The target was a DUF86 domain-containing protein from Actinomycetota.

Target sequence: MSRHDGDRLDDITAAIHAIRTHTERGPVSDALVRDAVRIRLLEIGEAVKALDAELTVSEPEIPWRQLTA

Starting minibinder sequence: MNRDEFIKKVTKDHNKLVKELNKAAKKASSEKSKRYVEIFEELSEIYDNLVEEFKKAKDSPSEDYFELKSDALGLIEDIQILLLKSL

Predicted starting complex, target first:
């Protein structure tokens, strides 16, 4: 398993832990819990999609602008 | 669809995914595939906890609450399907 795959899997695990923390405290506010859980699930989905493309050329070097400010 | 019918449907749909995972997990030998199985199982626990909240939410505003919670269930299923495709 590549180092990049391991980092993505670790990020997914951290997002799952965050979801568990929110849902274990119970509904402090339904809207807050819902939004937090949804955001984390979207993050997990994107990370899994990136793992699915393990042989796909990652094009983050595409010159979408040097990180200039 | 009422709450009981919704709960039965999502439980049945998720059980199918869990059965597919159990089959794939028997063949998971690499570190990456074992991590996928673990993540799927952790997501399944979250799924089950959310369904239990739906069962117990008798006093909650029903329509917005169920719609937003059902969206989370759908996202989990989508992620689990992606994990299965990678196994």
């Amino acid at each position: 398993m590549s180092r990049h795959d391991g980092d993505r899997l670790d990020d997914i695990t951290a997002a799952i832990h965050a979801i568990r923390t929110h849902t274990e405290r119970g509904p402090v506010s339904d809207a807050l819990v819902r939004d937090a859980v949804r955001i984390r699930l979207l993050e997990i989905g994107e990370a899994v999609k990136a793992l699915d493309a393990e042989l796909t050329v990652s094009e983050p070097e595409i010159p979408w602008r040097q990180l200039t400010a | 669809m009422n709450r009981d019918e919704f709960i039965k449907k999502v439980t049945k749909d998720h059980n199918k995914l869990v059965k597919e995972l159990n089959k794939a997990a028997k063949k998971a030998s690499s570190e990456k595939s074992k991590r996928y199985v673990e993540i799927f199982e952790e997501l399944s626990e979250i799924y089950d906890n959310l369904v239990e909240e739906f069962k117990k939410a008798k006093d909650s505003p029903s329509e917005d609450y169920f719609e937003l919670k059902s969206d989370a269930l759908g996202l989990i299923e989508d992620i689990q399907i992606l994990l299965l495709k990678s196994l």

All structures and binding effects described here came from computation, and none was measured.

## Trial 1: L43->E

The L43->E substitution in binder helix 2 was computed to be highly unfavorable, and the starting design remained the parent. Leucine had rested against target I16, whereas the glutamate variant could not be placed on the target with confidence. A charged carboxylate was probably too costly to bury against this hydrophobic surface.

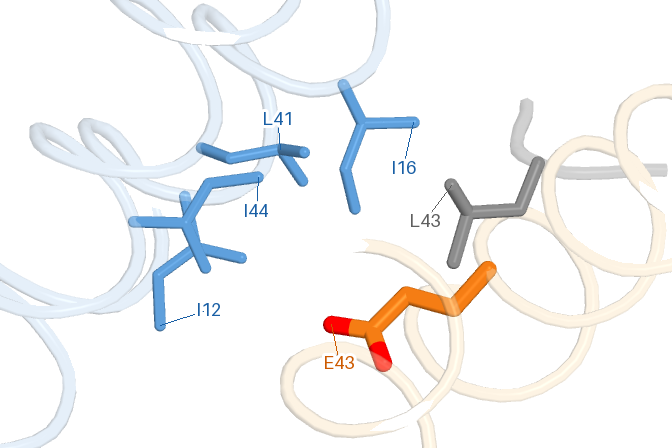
L43->E, with the old side chain in gray, the new one in orange and target I12, I16, L41 and I44 in blue. Only one of the repeated predictions is pictured each time, with dashes for its possible hydrogen bonds; the text goes by what most predictions agree on, which may be fewer bonds.

## Trial 2: Y47->H

With Y47->H in helix 2, the design ranked about level with the parent and was not kept. Neither ring held a steady contact with the target. Elsewhere, binder I81 came to lie against target L67, to no evident benefit.

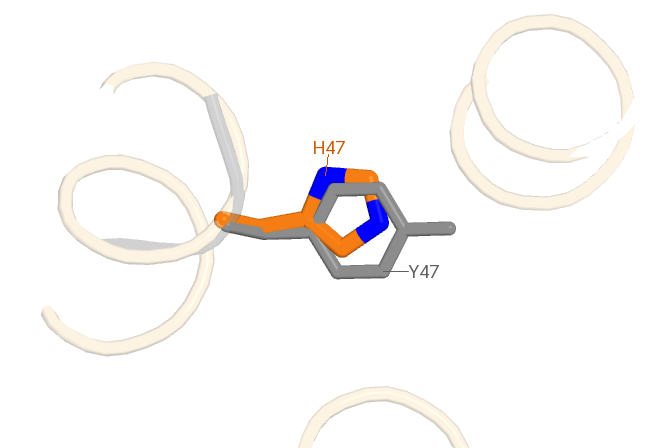
Y47->H, with the old binder superposed on the new pose and no target residue near enough to show.

## Trial 3: R35->Y

R35->Y in helix 2 left predicted binding about the same, so the parent was retained. Arginine had packed against target L9, hydrogen-bonded to the L9 backbone and to T13, and formed a salt bridge with D10. Tyrosine lay against target M1 and L9 and hydrogen-bonded to D10. The ring's added packing may have offset the lost polar interactions.

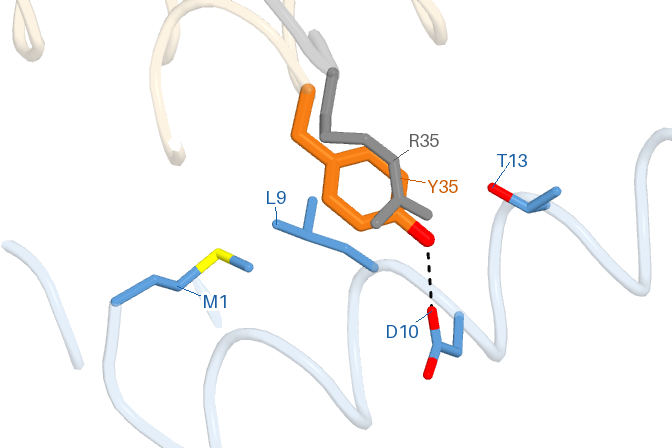
R35->Y beside target M1, L9, D10 and T13.

## Trial 4: D71->K

D71->K, a charge reversal in helix 3, gave a better predicted binder, which became the parent. Aspartate had formed a salt bridge with target R38, while lysine packed against target W64. The binder also shifted on the target, bringing its L68 against target L41. Lysine's long chain and positive charge suit an aromatic neighbor, so the new packing may have outweighed the lost ion pair, although its effect could not be separated from that of the shift.

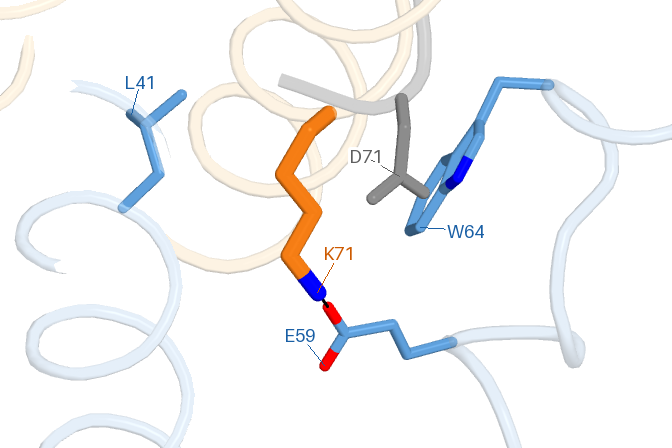
D71->K with target L41, E59 and W64, the old binder overlaid on the new pose.

## Trial 5: K58->P

K58->P, in a binder loop, was computed to be roughly neutral and was not carried forward. Neither residue engaged the target steadily. Proline restricts the backbone, which this loop apparently tolerated without gaining from it.

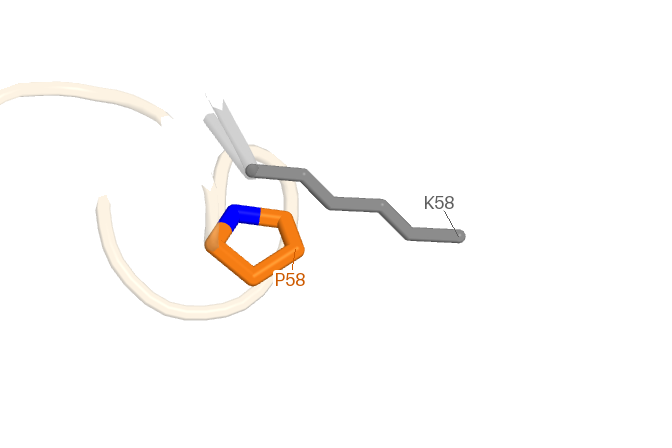
K58->P, with no target residue within drawing distance.

## Trial 6: Y65->F

The ranking hardly moved with Y65->F in helix 3, and the parent stood. Both rings packed against target V28, suggesting that this hydrophobic contact did not need the tyrosine hydroxyl. Binder D64 also gained a salt bridge with target R38.

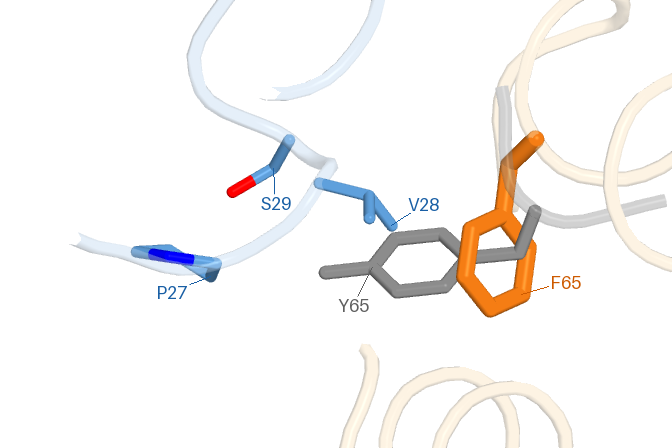
Y65->F next to target P27, V28 and S29.

## Trial 7: D64->E

The D64->E variant, altered in helix 3, was expected to bind about as well as the parent and was set aside. Both acids lay against target R34 and formed a salt bridge with it. The flexible arginine could presumably accommodate either chain length.

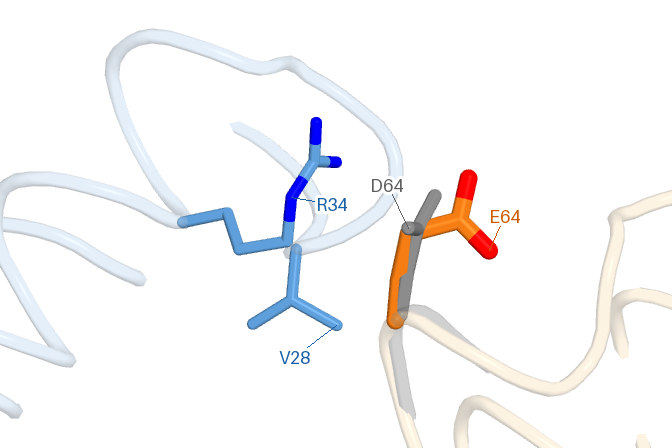
D64->E with target V28 and R34.

## Trial 8: F66->L

F66->L in helix 3 made little difference to predicted binding and was not adopted. Phenylalanine had only grazed target L67, and leucine made no lasting contact, so there was probably little to lose.

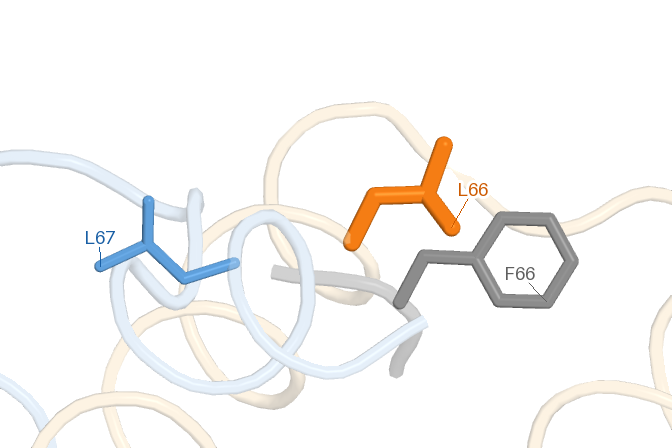
F66->L near target L67.

## Trial 9: D13->E

D13->E in helix 1 ranked alongside the parent, which was kept. Neither acid had a stable partner on the target, and lengthening the side chain preserved its charge, consistent with the lack of effect.

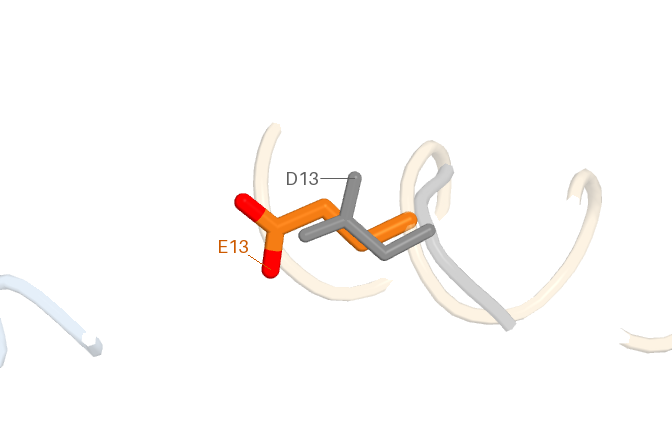
D13->E, with the target too distant to appear.

## Trial 10: E63->T

Predicted binding was essentially unchanged by E63->T in helix 3, and the parent kept its glutamate. Neither the acid nor the smaller, neutral threonine touched the target consistently, so the charge here seemed dispensable.

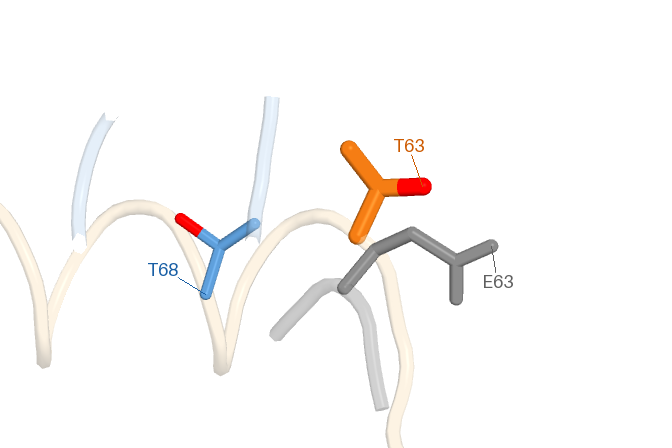
E63->T near target T68.

## Trial 11: E67->V

E67->V in helix 3 produced a poorer predicted binder and was discarded. Glutamate had packed along target R38 and formed a salt bridge with it. Valine, short and uncharged, held no steady target contact, and binder L68 also lost its packing against target L41. The ion pair may therefore have helped seat this stretch of helix.

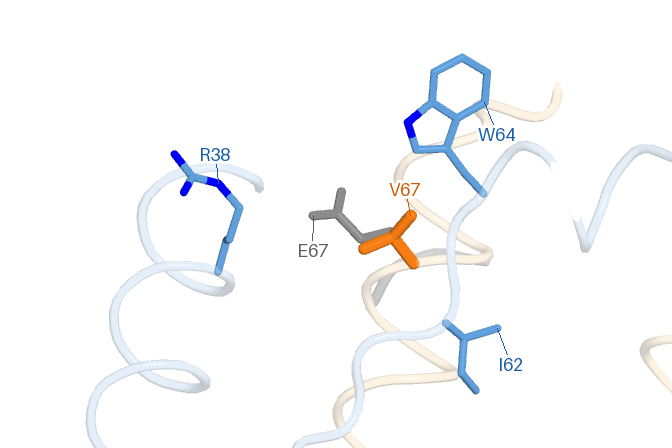
E67->V with target R38, I62 and W64.

## Trial 12: E63->D

E63->D in helix 3 was computed to be neither favorable nor unfavorable, leaving the parent in place. Where glutamate had lacked a steady partner, aspartate formed a salt bridge with target R65, and binder D64 gained one with target R38. Exposed ion pairs often barely repay the cost of displacing water, which might explain why these brought no advantage.

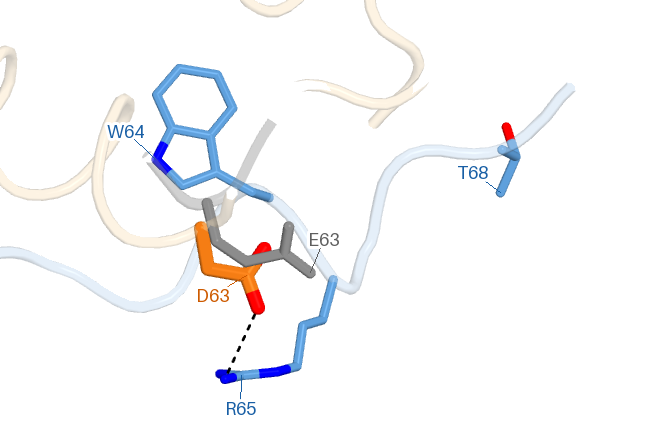
E63->D beside target W64, R65 and T68.

## Trial 13: F6->V

F6->V in helix 1 ranked far worse than the parent and was dropped. Neither residue contacted the target steadily, yet the binder changed position. Its D64 lost both packing and a salt bridge with target R34, and its Y65 left target V28. Binder L75, I76 and I79 gained packing against target L42, L41 and I44, respectively, which evidently did not compensate. The large ring may have supported the binder's own helical bundle in a way that valine could not.

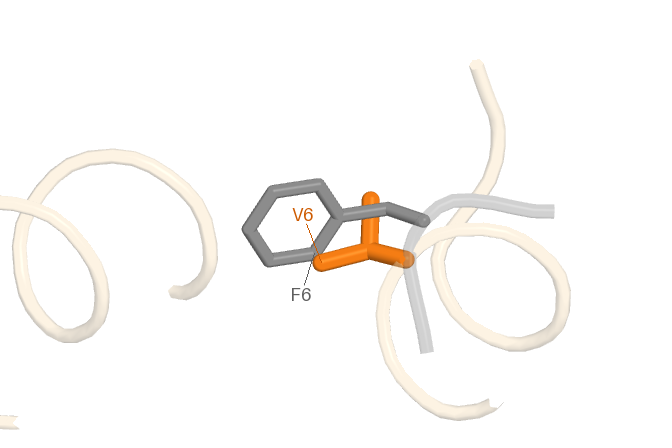
F6->V, with the old binder aligned to the new pose and no target residue close enough to draw.

## Trial 14: E45->Q

With E45->Q in helix 2, expected binding stayed close to that of the parent, which was retained. The salt bridge to target R20 became a hydrogen bond to the same residue, suggesting that a neutral polar partner was sufficient.

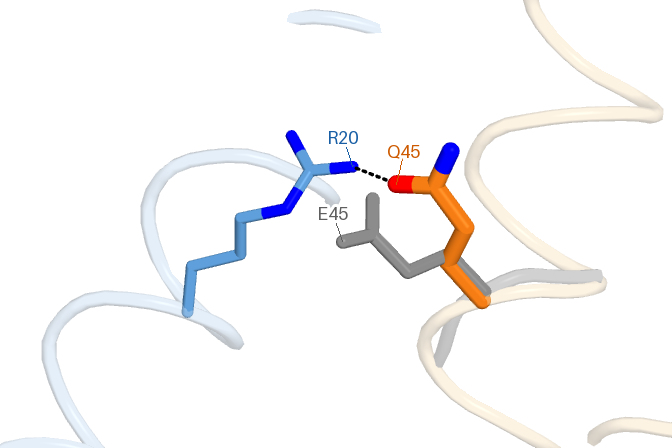
E45->Q and target R20.

## Trial 15: F6->Y

F6->Y in helix 1 ranked about the same as the parent and was not taken forward. Unlike phenylalanine, tyrosine packed against target L67, and binder F66 came against target W64. Set beside the valine result, this suggested that aromatic bulk at position 6 mattered more than reaching the target.

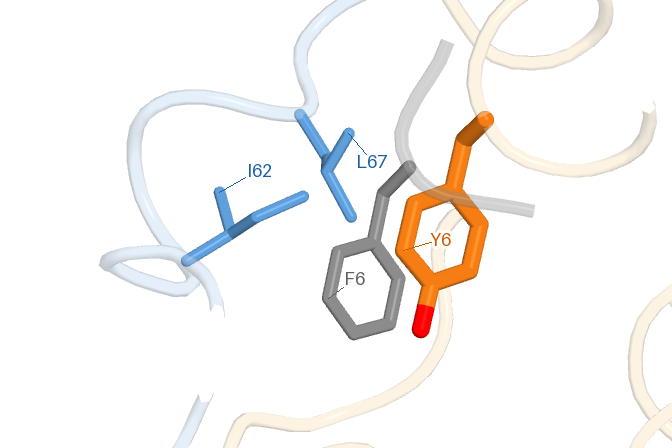
F6->Y with target I62 and L67.

## Trial 16: K69->I

K69->I in helix 3 was computed to be favorable and joined D71->K in the new parent. Neither lysine nor isoleucine made a steady target contact, and binder E42 lost its packing against target R20, so the contacts did not explain the gain. Improved hydrophobic packing within the binder was one possibility.

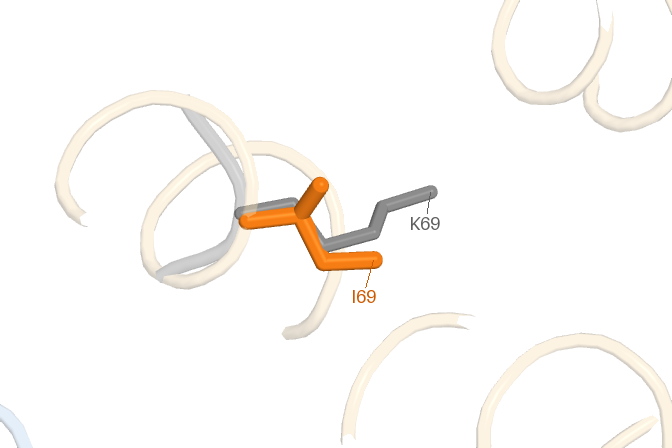
K69->I, with the old binder overlaid on the new pose and no target residue in range.

## Trial 17: Y36->H

The Y36->H variant, changed in helix 2, was expected to be a much weaker binder and did not replace the parent. Histidine packed against target L9 as tyrosine had, but the pose moved. Binder K32 and L68 lost packing against target D5 and V37, respectively, while binder E53 gained it against target V28. The smaller, more polar ring probably fitted this hydrophobic site less well, disturbing both contacting helices.

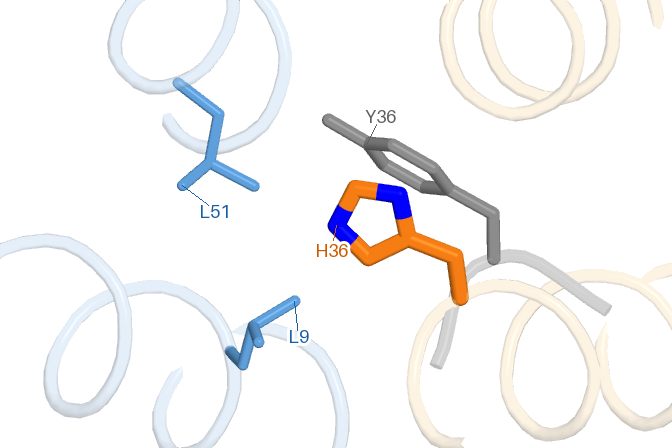
Y36->H with target L9 and L51, the old binder superposed on the new pose.

## The final design

The best design carried D71->K/K69->I. It ranked far better than the start, and its interface was predicted with confidence.

Final sequence: MNRDEFIKKVTKDHNKLVKELNKAAKKASSEKSKRYVEIFEELSEIYDNLVEEFKKAKDSPSEDYFELISKALGLIEDIQILLLKSL

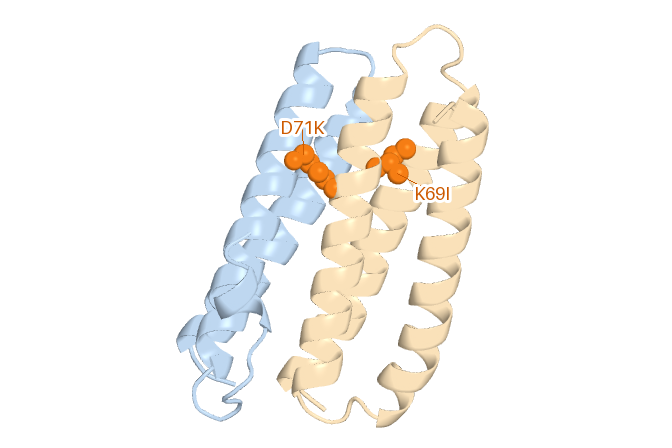
The final complex, with the target in pale blue, the binder in pale orange and the side chains changed by D71->K/K69->I as orange spheres.

## What the target wanted from a binder

The predictions favored two helices presenting hydrophobic side chains, bordered by polar ones. On helix 2, binder Y36, I39, L43 and I46 covered target L9, I12, I16 and I19. On helix 3, binder L68 lay among target V28, R34, V37, R38 and L41, while binder L75 met target L41 and I44, and binder L82 met target L51 and D52. Of these binder positions, only 36 and 43 were varied, and the results strongly favored tyrosine over histidine at 36 and leucine over a charged glutamate at 43.

Around that surface, the predictions favored an acid at binder position 67 to pair with target R38. Other binder sites were more permissive: 64 accepted either acid opposite target R34, 45 accepted glutamate or glutamine opposite R20, 35 accepted arginine or tyrosine opposite D10, and 65 accepted tyrosine or phenylalanine against V28.

Lysine was preferred at binder position 71 and isoleucine at 69, although neither was among the final design's steady target contacts, and position 6 appeared to need a large aromatic ring. Extra salt bridges alone did not improve predicted binding. The changes to avoid were a buried acid at 43, a smaller polar ring at 36, loss of the acid at 67 and a small side chain at 6.